Student: The target is a DUF3303 domain-containing protein from Geodermatophilus obscurus, and the starting design is a 73-residue minibinder.

Target, possibly one domain of the protein: MEYVALLKFRPSLSPQERDAALMRRASWRYPDGVEVATEYWPLSAEYQVVTAVSADSFAPIMEIVFEWNDVFDISVFPAVSAEEGLRVGPEVFGRLPRMQQPAG

Starting binder: SEEELEEAEAQMIKRRLRWEIYERVDGFDVEKQIEFQKQLKYLQDQLPDNPSAEERIAYLQQLKAVAERLAAQ

What is the site like?

Tutor: A target helix presents hydrophobic F58, M62, V65 and F66, beside a strand running from D73 to P78 and polar loop residues such as R10 and N69. The binder's first two helices cover most of this, and its third reaches F66. Every structure and every effect on binding here is computed, not measured.

Student: Would the binder mutation L63I be worth keeping?

Tutor: No, predicted binding declines. Either residue on helix 3 rests against target F66, but binder D26 and Q37 lose backbone hydrogen bonds to the target. Isoleucine's branch near the backbone may shift the helices. The start remains the incumbent.

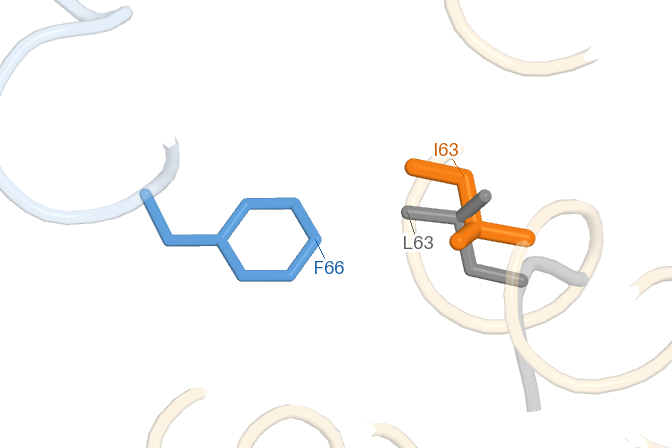
L63I beside target F66, with the old side chain gray, the new one orange and target residues blue. Throughout, dashed lines are the polar contacts of just the one model drawn; the text follows the consensus of the predictions, so the two can differ.

Student: Are F28N, E31L, F36L and K41L tolerated together?

Tutor: No, predicted affinity falls sharply, with no reliable pose. On helix 2, F36 packs against target F58 and M62, and K41 hydrogen-bonds to target S75, while F28 and E31 contribute little contact. Losing the ring or the polar group could matter, but neither is tested alone.

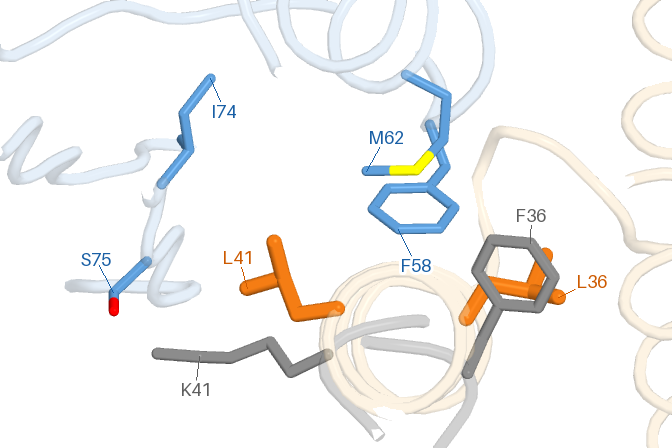
K41L and F36L overlaid on the earlier pose, with target F58, M62, I74 and S75.

Student: Does I34R sacrifice binding strength?

Tutor: No, predicted strength is preserved. I34 on helix 2 leans on target P78, whereas arginine finds no lasting partner, so that contact seems dispensable. The incumbent stays.

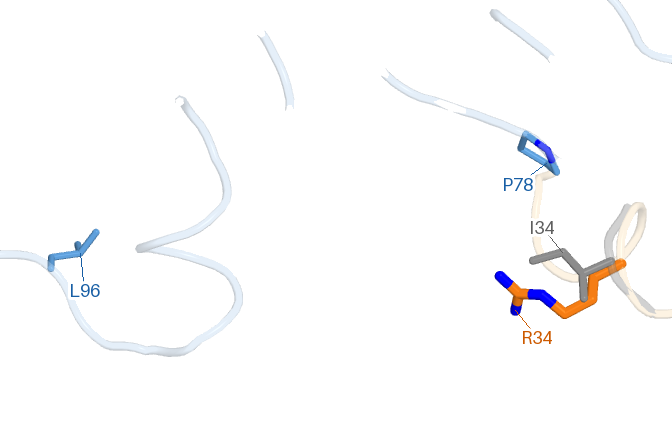
I34R with target P78 and L96.

Student: Would D26A with N50R be worth adopting?

Tutor: Yes, predicted binding improves, making this the incumbent. At the end of helix 1, alanine gives up aspartate's contacts with target A59 but hydrogen-bonds to target S57 and F58 through its backbone. In the binder's loop, N50 has no steady partner, while R50 forms a salt bridge with target E17 and bonds to the target S12 backbone. Binder D49 loses its salt bridge to target R10. The new charge pair may help, but the mutations share the credit.

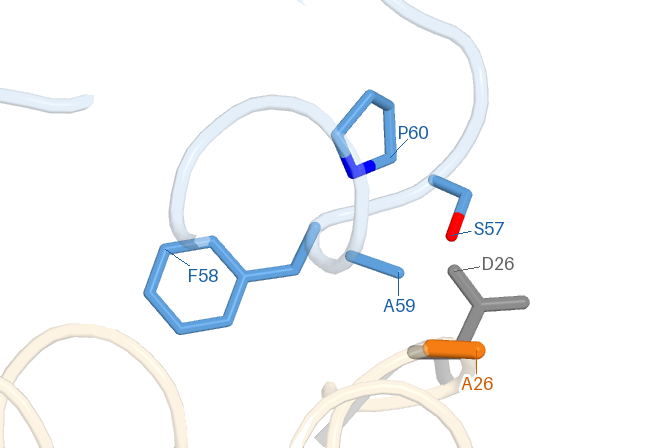
D26A with target S57, F58, A59 and P60.

Student: Is Q37L tolerated without loss of affinity?

Tutor: Yes, and predicted affinity even improves. Glutamine on helix 2 hydrogen-bonds to the target V76 backbone. Leucine cannot, but it keeps the packing on target F58 and V76 and adds P78. Such nonpolar surroundings probably suit a hydrocarbon better than an amide. It joins the incumbent.

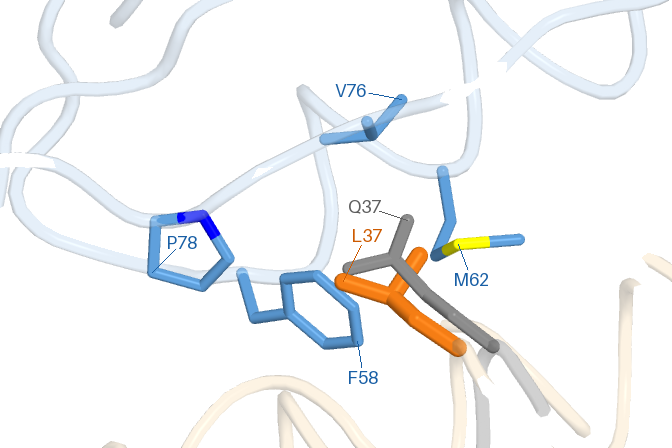
Q37L with target F58, M62, V76 and P78.

Student: Do V25I and Y59M sacrifice strength?

Tutor: No, modelled strength holds about level. On helix 1, isoleucine extends valine's contact with target F58 to A59 and M62. On helix 3, Y59 only grazes target F66 and N69, and methionine makes no steady contact. The extra packing brings no net gain, so neither is adopted.

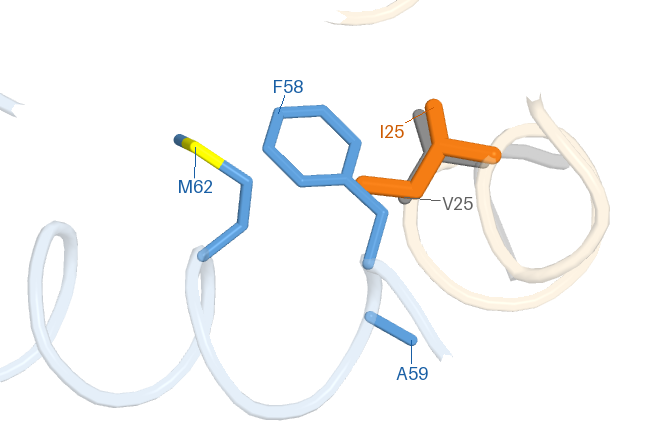
V25I with target F58, A59 and M62.

Student: Would L40Y be worth keeping?

Tutor: No, predicted binding declines steeply, and the pose becomes uncertain. L40 on helix 2 packs against target M62. The larger tyrosine may be hard to accommodate among its present neighbors.

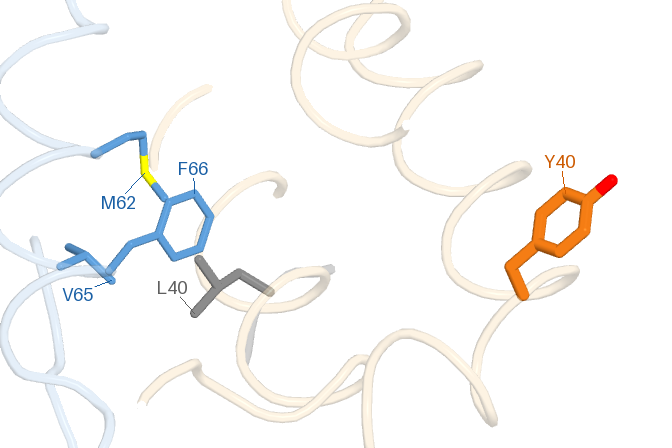
L40Y overlaid on the earlier pose, with target M62, V65 and F66.

Student: Is the combination V25I, L40Y, Q44E and R56K tolerated?

Tutor: Yes, predicted affinity improves, and all four enter the incumbent. Y40 now packs on target M62 and V65 and hydrogen-bonds to the target I74 backbone. Where Q44 only brushes target N69, E44 bonds to it and pairs with positively charged target R10. I25 again reaches target A59 and M62, while position 56 goes from marginal contact to nothing steady. Tyrosine's effect evidently depends on its companions, though which one matters is unresolved.

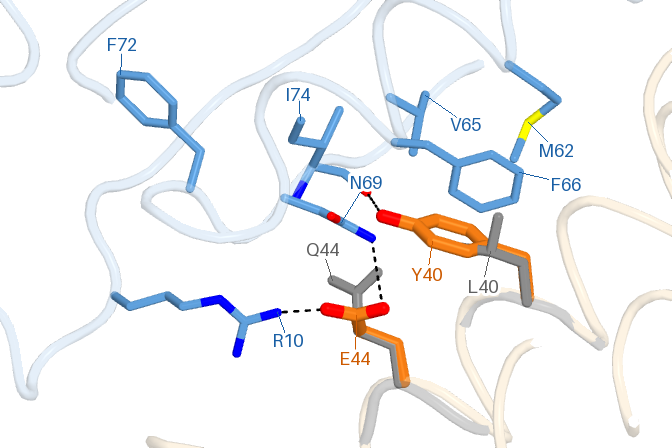
L40Y and Q44E with target R10, M62, V65, F66, N69, F72 and I74.

Student: Do I21W and Y59N sacrifice strength?

Tutor: Yes, a great deal of predicted strength, and no dependable pose emerges. I21 on helix 1 packs against target F66, where tryptophan may be too bulky. Y59 hardly meets the target, but asparagine there could weaken the binder's own helix.

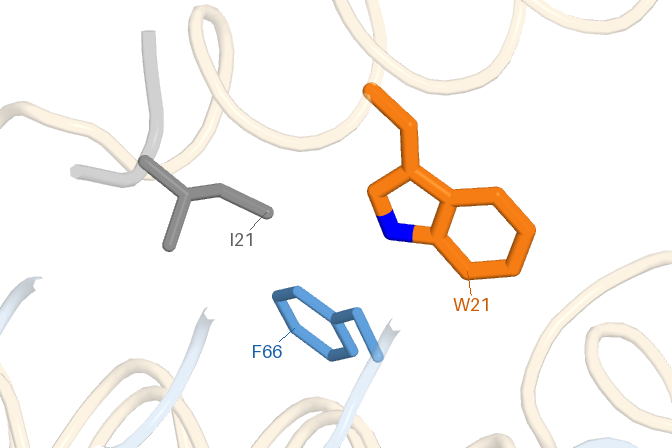
I21W overlaid on the earlier pose, with target F66.

Student: Would R18K be worth keeping?

Tutor: Not especially; predicted binding barely changes. Both residues on helix 1 lie against target F66, probably through their hydrocarbon stems. The incumbent keeps arginine.

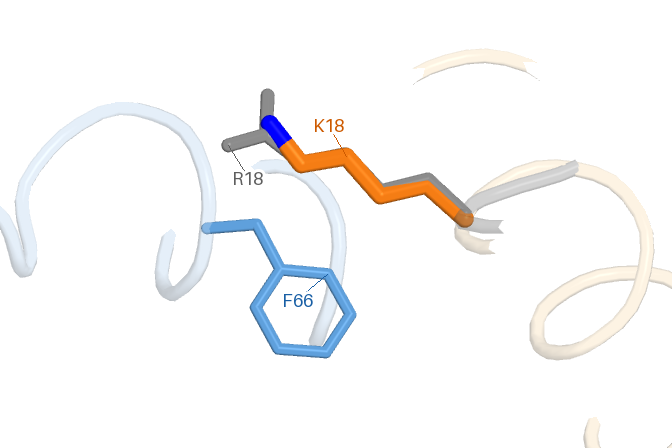
R18K with target F66.

Student: Are R18V, Y22F, L37I and E44M tolerated?

Tutor: No, much predicted affinity is lost. V18, F22 and I37 retain their predecessors' packing, and F22 adds target A59. But M44 merely touches target N69, without the hydrogen bond or the salt bridge to target R10. Binder Y40 also loses its bond to target I74, and K41 its bond to S75. These polar losses are a plausible cause, though no mutation is isolated.

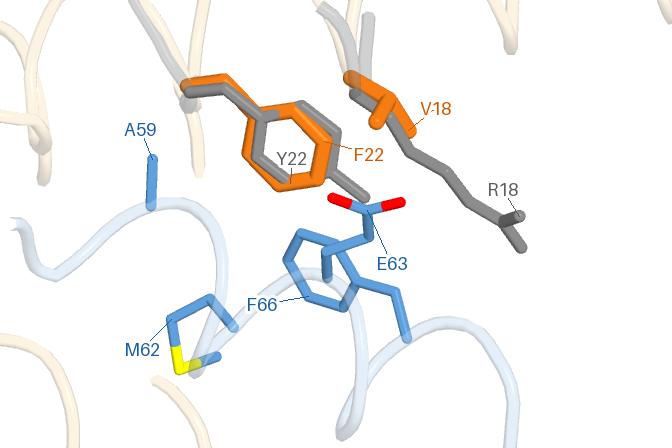
Y22F and R18V with target A59, M62, E63 and F66.

Student: Does E44Y sacrifice strength?

Tutor: Yes, predicted strength drops heavily, leaving no trustworthy pose. Tyrosine is bulkier than glutamate and has no charge to offer target R10. This single change suggests that glutamate's size and charge suit the spot between target R10 and N69.

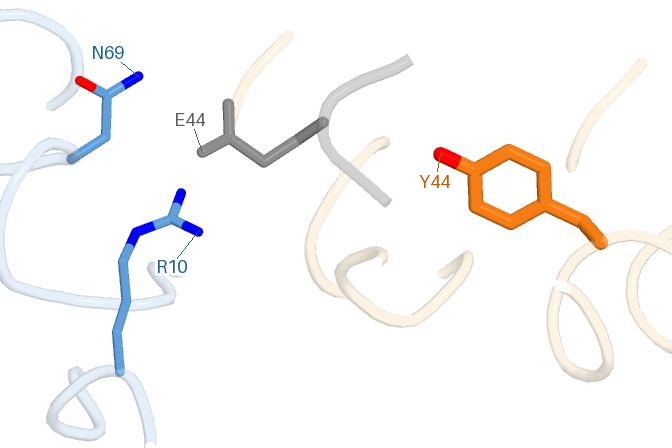
E44Y overlaid on the earlier pose, with target R10 and N69.

Student: Would Y22N with Q33M be worth adopting?

Tutor: No, predicted binding declines. Y22 on helix 1 spans target M62, E63 and F66, while the small asparagine reaches only A59. On helix 2, methionine adds packing on target P78 but loses glutamine's hydrogen bond to target Y3. Either loss could be responsible.

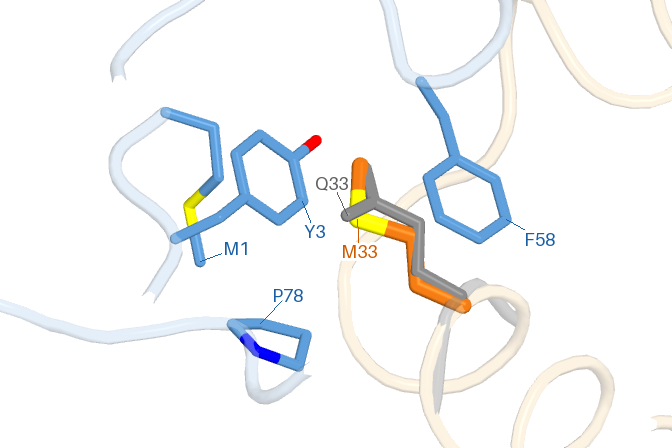
Q33M with target M1, Y3, F58 and P78.

Student: Is A26M tolerated?

Tutor: No, predicted affinity falls a long way, and the binder cannot be placed with confidence. A26 sits close enough for its backbone to bond to target S57, so there may be no room for a long side chain.

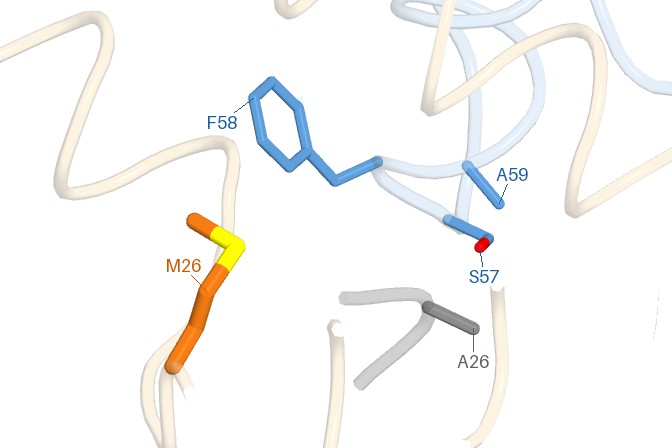
A26M overlaid on the earlier pose, with target S57, F58 and A59.

Student: Do Y22L, A26G, I34A and K41M sacrifice strength?

Tutor: Yes, predicted strength is reduced. L22 still covers target M62, E63 and F66, and G26 keeps the bond to target S57, but A34 falls short of target P78. M41 only packs on target S75, giving up lysine's salt bridge to target D73 and hydrogen bonds to I74 and S75. Since I34R was roughly neutral earlier, losing lysine is the likelier cause, though unproven.

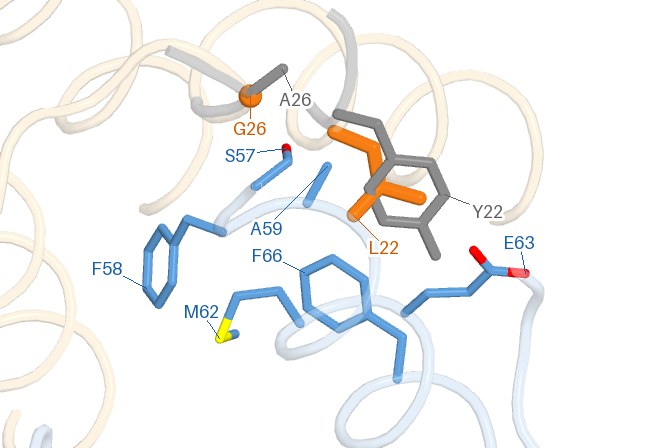
Y22L and A26G with target S57, F58, A59, M62, E63 and F66.

Student: Would F28Y, L37W, E44N and R50H be worth keeping?

Tutor: No, predicted binding declines severely, with no credible pose. F28 only skims target F58, but tryptophan may overfill leucine's place against target F58, V76 and P78. N44 and H50 also remove the charges that pair with target R10 and E17. These effects cannot be separated.

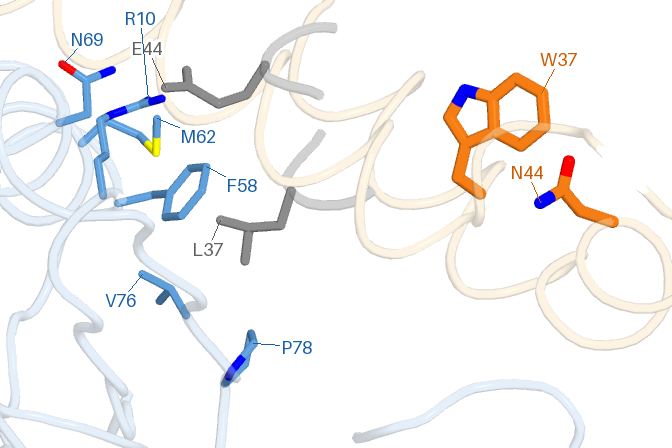
L37W and E44N overlaid on the earlier pose, with target R10, F58, M62, N69, V76 and P78.

Student: Which design is best overall?

Tutor: The incumbent, carrying V25I, D26A, Q37L, L40Y, Q44E, N50R and R56K. It is predicted to bind far better than the start, with a confidently modelled interface.

Final binder: SEEELEEAEAQMIKRRLRWEIYERIAGFDVEKQIEFLKQYKYLEDQLPDRPSAEEKIAYLQQLKAVAERLAAQ

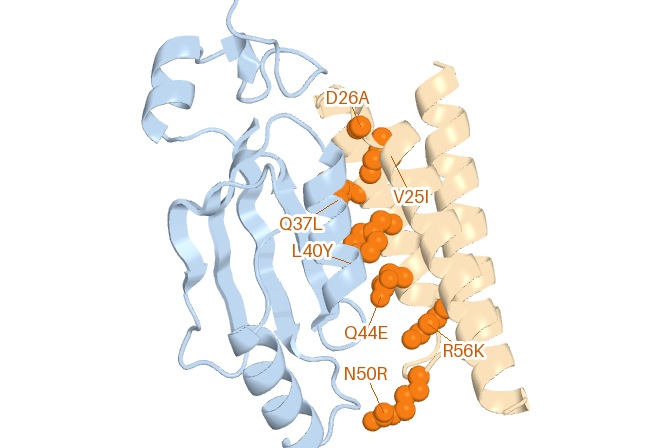
The final complex, with the target pale blue, the binder pale orange and side chains that differ from the start as orange spheres.

Student: What does this target want from a binder?

Tutor: The predictions favor a fitted hydrophobic center with a polar rim. Binder I21, Y22, I25, F36, L60 and L63 cover the target helix from F58 to F66, and position 18 takes arginine or lysine. Leucine at 37, against target F58, V76 and P78, is the one gain traced to a single mutation. Tyrosine at 40 can link the target's helix and strand, but is favored only with accompanying changes.

At the rim, the predictions favor acidic E44 facing target R10 and N69. The best design also sets basic K41 and R50 against target D73 and E17, and polar Q33 against target Y3, though their separate contributions are less certain.

Keep binder position 26 small, and avoid tyrosine at 44 and isoleucine at 63. Be wary of tryptophan at 21 or 37 and of stripping the rim's charges, all of which appear in designs predicted to bind less well.